# A helical minibinder on the sheet of a beta-lactamase family protein

The target was a beta-lactamase family protein from Curtobacterium. Its site was a face of beta strands bordered by loops, with both hydrophobic and polar side chains.

Target sequence: MTLQESHQNVLDIFAAITSVVGEDGWAEGTESEWNGCSSQGGAGAQFMLTAIRNQPLSGTPDDVTKRVAAALKSRLGMEGIRVQHDETLSPPRTVIGYPNGYNGGTAADGFGLQFQTDPGFVGVIIYGHCVPGNPPKLGTPLNPRPSESSKPSGS

Starting minibinder, 63 residues: MSLKRRVKRKIRRIARSSGLSNKDKNNLIIAFIEIVLKEVDDDDEELAEEILDELYEKVKELQ

The two are predicted to dock like this:
Amino acid sequence: MTLQESHQNVLDIFAAITSVVGEDGWAEGTESEWNGCSSQGGAGAQFMLTAIRNQPLSGTPDDVTKRVAAALKSRLGMEGIRVQHDETLSPPRTVIGYPNGYNGGTAADGFGLQFQTDPGFVGVIIYGHCVPGNPPKLGTPLNPRPSESSKPSGS
Amino acid sequence: MSLKRRVKRKIRRIARSSGLSNKDKNNLIIAFIEIVLKEVDDDDEELAEEILDELYEKVKELQ
Repeated sequence: MTLQESHQNVLDIFAAITSVVGEDGWAEGTESEWNGCSSQGGAGAQFMLTAIRNQPLSGTPDDVTKRVAAALKSRLGMEGIRVQHDETLSPPRTVIGYPNGYNGGTAADGFGLQFQTDPGFVGVIIYGHCVPGNPPKLGTPLNPRPSESSKPSGS
Repeated sequence: MSLKRRVKRKIRRIARSSGLSNKDKNNLIIAFIEIVLKEVDDDDEELAEEILDELYEKVKELQ
């Protein structure tokens, strides 16, 4: 897997989530960055996306979260997604932690998804697969698009 | 350094922490973004740093 493929996988996961939750209303904290990590005993790069949405949910937290799980399965082949609950949060939230459950960690290569929702909130963290290479500088696009008059972000 | 870069650096630091459970890391990151985006202007870097420090210490206390 290349840096570009790992990056695109994170964006595809987020797109699956927004296709269910809604394309609008994501806060400006929908930001992404490259982190250093370890890949096969050497330097690695990991793309990380964090996003929140402070809008009323169109449906119950359980229904929306189940639809997110279904979209991740159908669009990206993410199997075995558990829909869980965290009663320690206020308000309580319906959650996904992938691949190892809400209380588990990322995969061995650093890949993981945290999705949380309540009636007025969605929070998302996506950890890309750690791949060999050096992390690009903060804000440096991996596959740059023409930057003239085009939109700089999808939010 | 802009507020957005500082936010990203702090999130990166939390994500790489070995002293927090994965659940606690993720909840701290989400809470931090939620508060900073609601409470802080882009150019109020001092308030953002105070919020970051308070949240980090609070999560450590709850460990």

Every structure here, and every gain, loss or tie, was computed rather than measured. Each variant was compared with its parent, the best design up to that point, and all mutations were in the binder.

## Helices 1 and 2 and the face of the sheet

For R12K/N26D/N27R, predicted binding to the target was about steady. The starting design had no reliable placement on the target. In the variant, binder R27 lay against target I52 and F121, while binder K12 and D26 found no lasting partner. The starting design remained the parent.

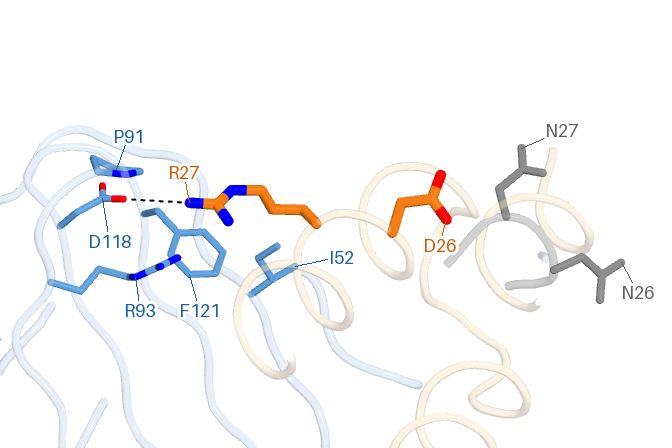
N27R and N26D near target I52, R93 and F121, with the binders superimposed, old side chains gray, new ones orange and target residues blue. These views use one predicted model apiece and draw its polar contacts as dashes; the text goes by what most predictions agree on, which may be fewer bonds.

The K23D/K38H change seemed to hurt predicted binding. It made helix 2 less positive, but neither design docked convincingly, so contacts could not explain the loss.

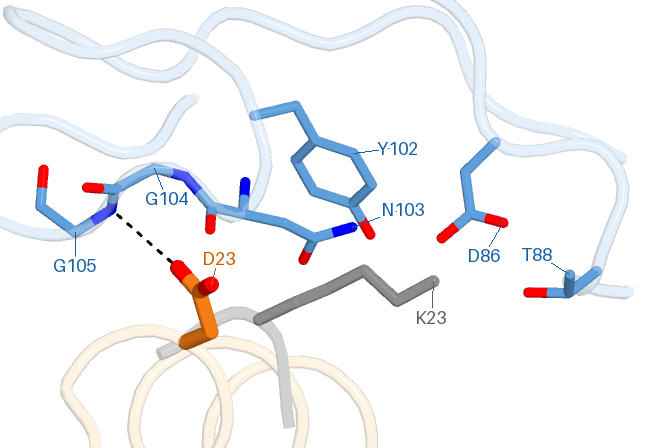
K23D beside target D86, Y102 and N103.

The R5F/I11W variant was predicted to associate less readily than the parent. Two aromatic side chains on helix 1 still left the binder without a defined position.

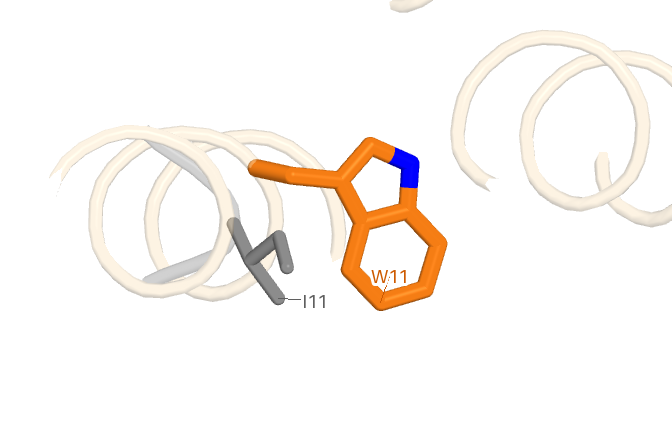
I11W in superimposed binders, with no target residue near enough to draw.

For K4Q/N26I/N27F, modelled binding was lower. Exchanging two helix 2 asparagines for hydrophobic residues, along with removing a helix 1 charge, produced no credible interface to interpret.

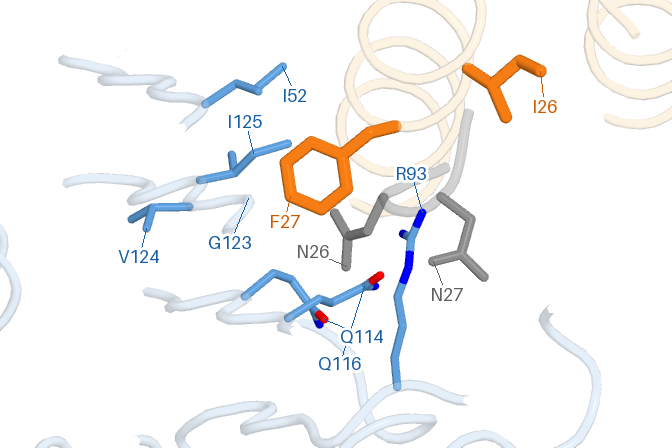
N27F and N26I near target I52, Q114, Q116 and I125.

The N22Q/A31E change appeared to help predicted binding, and the binder now took a defined position. Its Q22, a methylene longer than asparagine, rested on target loop residues G105 and T106 and hydrogen-bonded to target Y127. Binder E31 made no lasting contact, so the added reach at position 22 was the likelier cause, though it was not tested alone. Both mutations were carried forward.

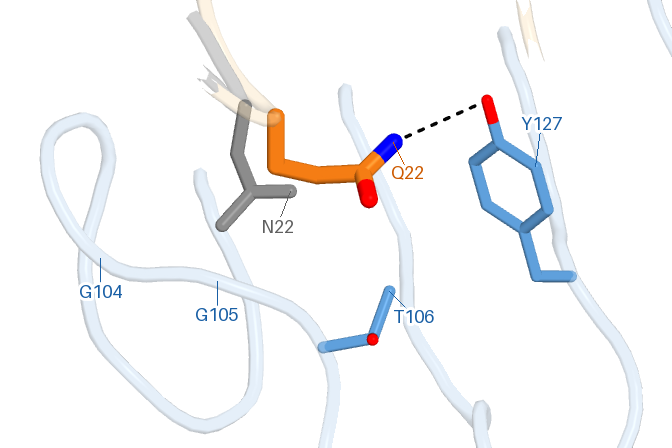
N22Q beside target G105, T106 and Y127.

The R5W/R12G/I30V variant was expected to associate far less readily than this new parent, and its placement became uncertain. In the parent, binder I30 had nestled among target Q116, F121, G123 and I125, binder R12 had met target N35, and binder R5 had grazed target L138. Valine may have underfilled the hydrophobic patch, while glycine removed a contacting side chain and may have loosened helix 1.

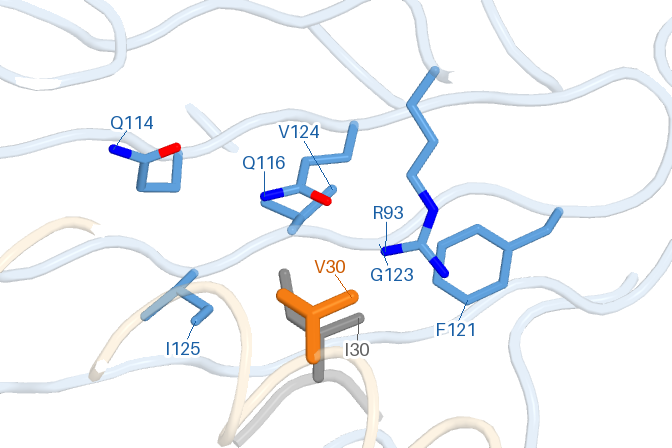
I30V among target Q116, F121, G123 and I125.

For I33G/E50K/K60E, predicted binding was much higher. Binder I33 had pressed on target T50 and I52, whereas glycine only brushed I52. On helix 1, I11 lost its contact with target M48, but R5 gained a salt bridge to target E31 and K8 a hydrogen bond to the backbone of target E28.

Removing a bulky side chain plausibly let the helices settle differently against the sheet. Binder positions 50 and 60, on helix 3, had no steady contacts before or after, although their charge reversals could have acted indirectly. This variant became the parent.

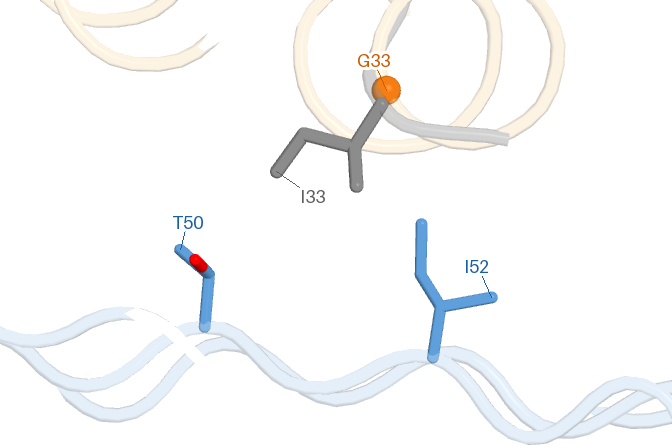
I33G opposite target T50 and I52.

## The acidic edge and the strands around target I125

The K8D/L37Y/K38R change seemed to weaken modelled binding. Binder K8 had formed a salt bridge with target E31, and aspartate put a negative charge beside that same carboxylate. Repulsion probably outweighed the new hydrogen bonds from binder Y37 to the target G29 backbone and from binder R38 to target N54.

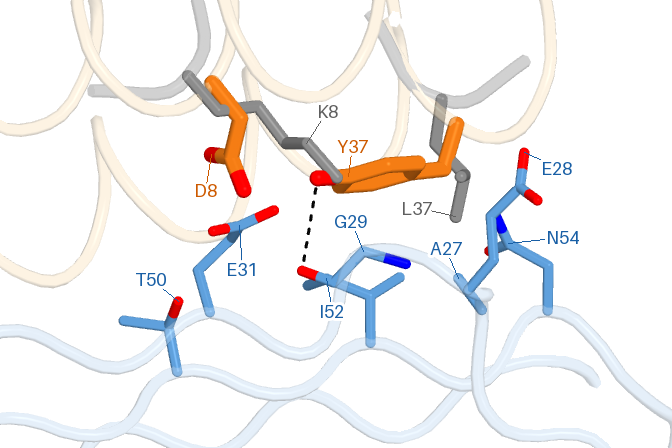
L37Y and K8D near target A27, G29, E31 and I52.

The K8N/R12N/N26H variant was predicted to associate much less readily than the parent. Binder K8 and R12 had paired with target E31 and E33, respectively. The asparagines instead hydrogen-bonded to target G29 and T50, and binder R5 also lost its salt bridge. Binder H26 bonded to target Q114 and Y127, but binder Q22 lost its own bond to that tyrosine. Neutral hydrogen bonds were apparently poor substitutes for charge pairs along this acidic edge.

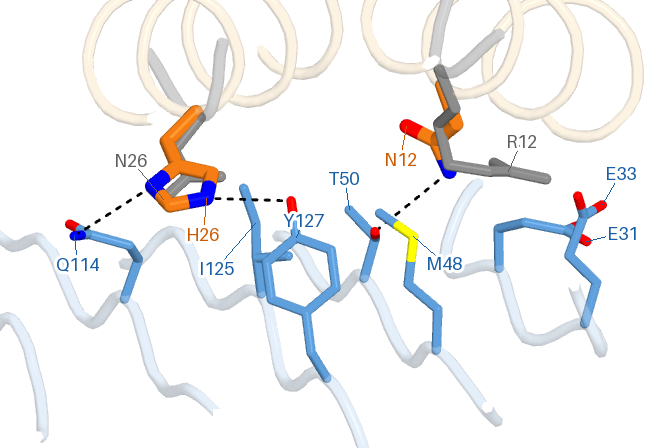
N26H and R12N with target E33, M48, T50, Q114 and Y127.

For K8F/D24N/N26D, computed binding was lower. Binder F8 lay against target G29, T50 and I52, giving up the lysine's salt bridge and backbone hydrogen bond. Binder D26 kept the bond to target Y127, and position 24 stayed out of contact. Loss of positive charge at position 8 again offered an explanation, though placing a carboxylate against target I125 may also have cost something.

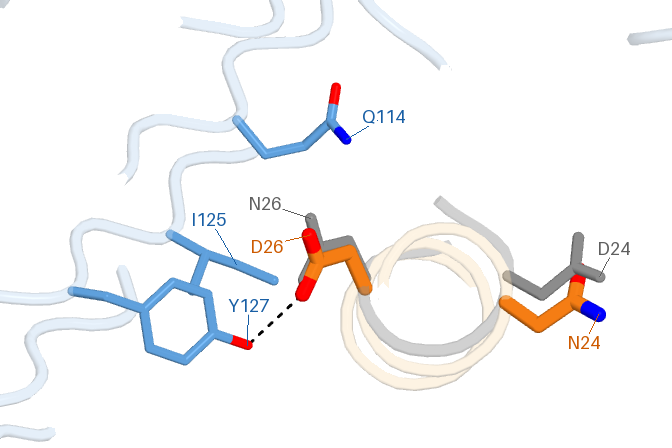
N26D and D24N, with target Q114, I125 and Y127.

The N26S/I30T change appeared to hurt predicted binding badly. Binder S26 still bonded to target Y127 but no longer reached I125. Binder T30 touched only target F121, where isoleucine had also covered Q116, G123 and I125. The smaller polar side chains probably left this hydrophobic surface poorly covered.

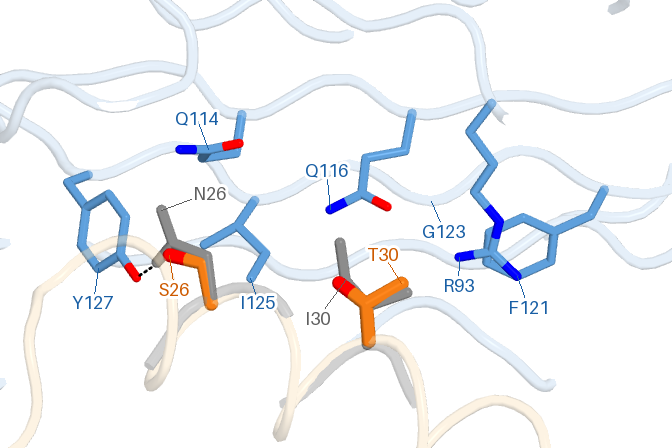
I30T and N26S facing target F121, G123, I125 and Y127.

## The end of helix 2 and its helix 1 neighbors

The E34M/L37Y/K38A variant was expected to associate about as readily as the parent. Binder M34 stayed against target F121 but lost the salt bridge to target R93, which binder E31 took over, perhaps in compensation. Binder Y37 touched target E28 and G29 as leucine had, and A38 gave up only a glancing contact with target N54. This tolerance suggested that tyrosine had not been the main problem in K8D/L37Y/K38R. The parent was retained.

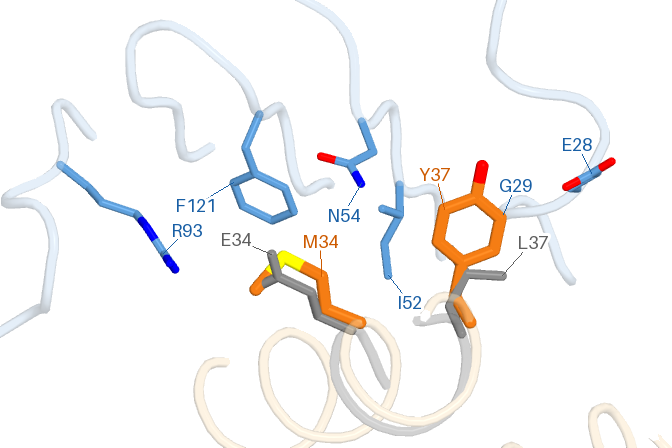
L37Y and E34M near target E28, G29, R93 and F121.

For R5K/E34S, predicted binding was roughly unchanged. Binder K5 only grazed target E31, while binder S34 left target R93 and F121 to touch I52 and hydrogen-bond to N54. Binder N26 gained a bond to target Q114. The salt bridges from positions 5 and 34 thus looked replaceable, but neither mutation was kept.

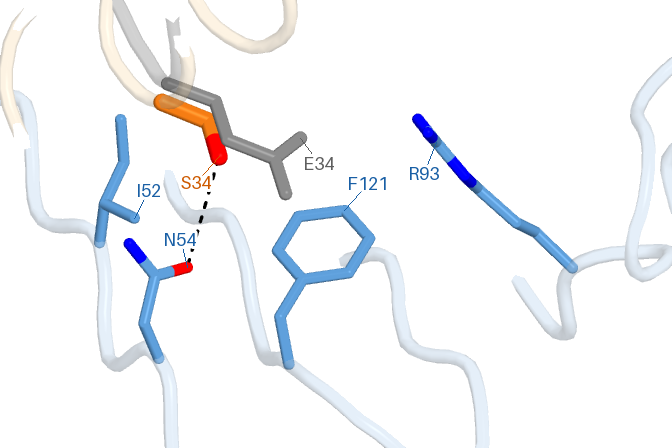
E34S among target I52, N54, R93 and F121.

The K4M/R12K change seemed to reduce modelled binding sharply. Methionine lost the salt bridge from binder K4 to target E28. Binder K12 only skimmed target E33 and N35, whereas arginine had paired with E33 and lain against M48. Binder K8 and R16 lost hydrogen bonds too. Arginine's reach and broad guanidinium group may have mattered beyond its charge, although the two mutations were not separated. R12K had earlier been part of a neutral variant, but that parent had no defined interface to lose.

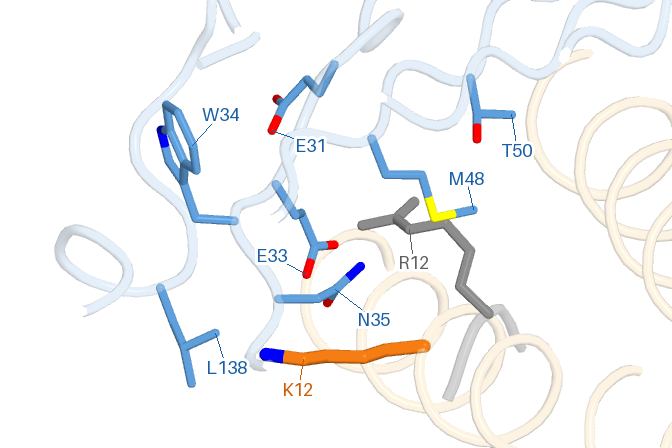
R12K near target E33, N35 and M48.

## The loop around target G105 and the middle of the sheet

The Q22E/N27T variant was predicted to associate less readily than the parent. Binder T27 preserved the hydrogen bonds to target Y102 and Q116, but binder E22 lost target T106 and Y127, keeping only G105. Binder K23 traded its bond to target N103 for a salt bridge with D86. The contacts pointed toward a preference for glutamine's neutral amide at position 22.

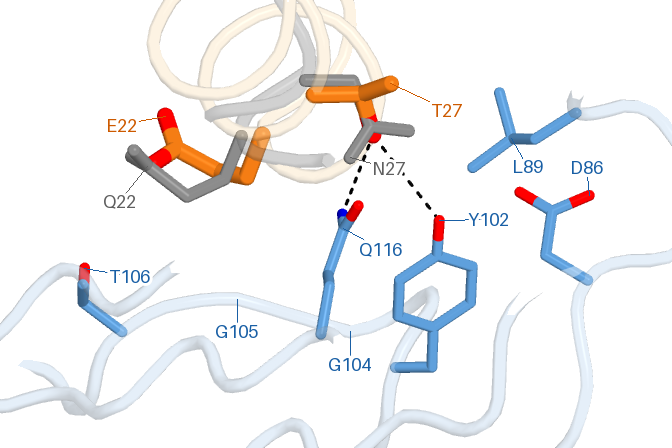
N27T and Q22E with target Y102, G105, T106 and Q116.

For Q22N/G33I/K50E, computed binding was far lower, and no dependable docking remained. These reversions shortened the side chain that had reached target Y127 and restored bulk opposite target I52. Their individual shares were unknown, but the remaining A31E and K60E were evidently insufficient to hold the modelled interface.

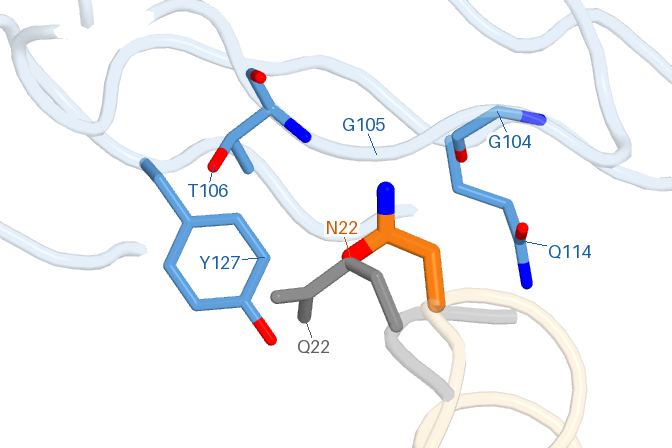
Q22N, superimposed on the parent's pose, near target G105, T106 and Y127.

The I29Y/I30V/E34Q change appeared to hurt predicted binding greatly. Binder Y29 kept contact with target I125 and added a hydrogen bond to T50, but binder V30 lost target Q116, and binder Q34 lost the salt bridge to target R93. Binder R16 also lost its bond to target N35 and its contact with M48. Since position 34 had tolerated other residues, the smaller valine or bulkier tyrosine seemed the likelier cause.

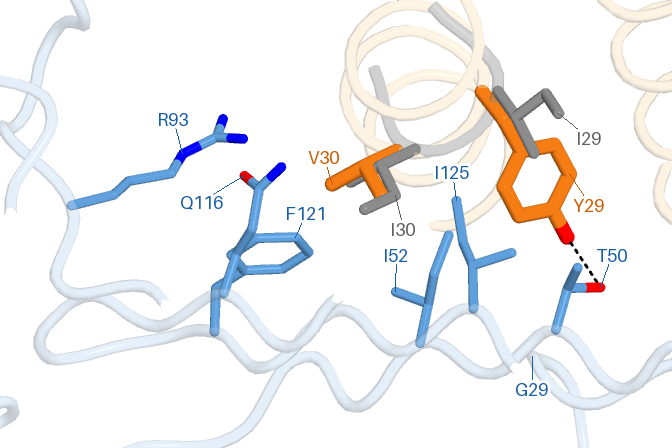
I30V and I29Y near target T50, Q116, F121 and I125.

## The whole interface

The best design carried N22Q/A31E/I33G/E50K/K60E. It was predicted to bind far better than the start, with a confidently modelled interface.

Final sequence: MSLKRRVKRKIRRIARSSGLSQKDKNNLIIEFGEIVLKEVDDDDEELAEKILDELYEKVEELQ

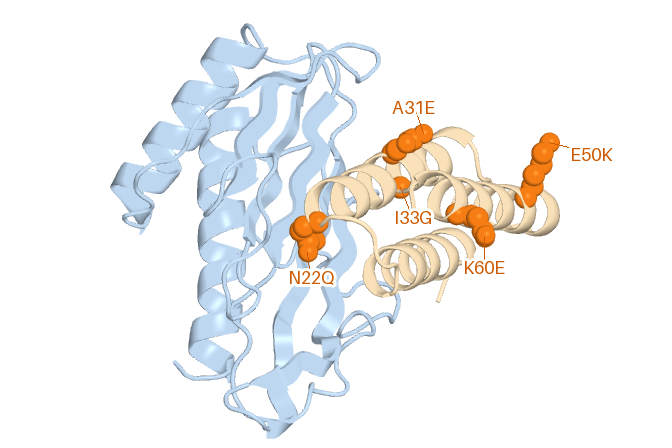
The final complex, with the target pale blue, the binder pale orange and side chains differing from the start as orange spheres.

The predictions favored a positive face on helix 1, with binder K4, K8 and R12 paired to target E28, E31 and E33, and binder R16 bonded to target N35. On helix 2, they favored isoleucines at 29 and 30 over the hydrophobic patch around target F121 and I125. Beside these, the binder amides Q22 and N26 bonded to target Y127, and binder N27 to target Y102 and Q116. Glycine at binder position 33 appeared to suit the space opposite target I52, while binder positions 5, 34, 37 and 38 accepted some substitutions.

Because mutations always came in groups, these preferences remained inferences. The predictions argued against removing positive charge at binder positions 4 or 8, shortening R12 or I30, shortening or charging Q22, and restoring bulk at 33, even when a variant made new hydrogen bonds elsewhere.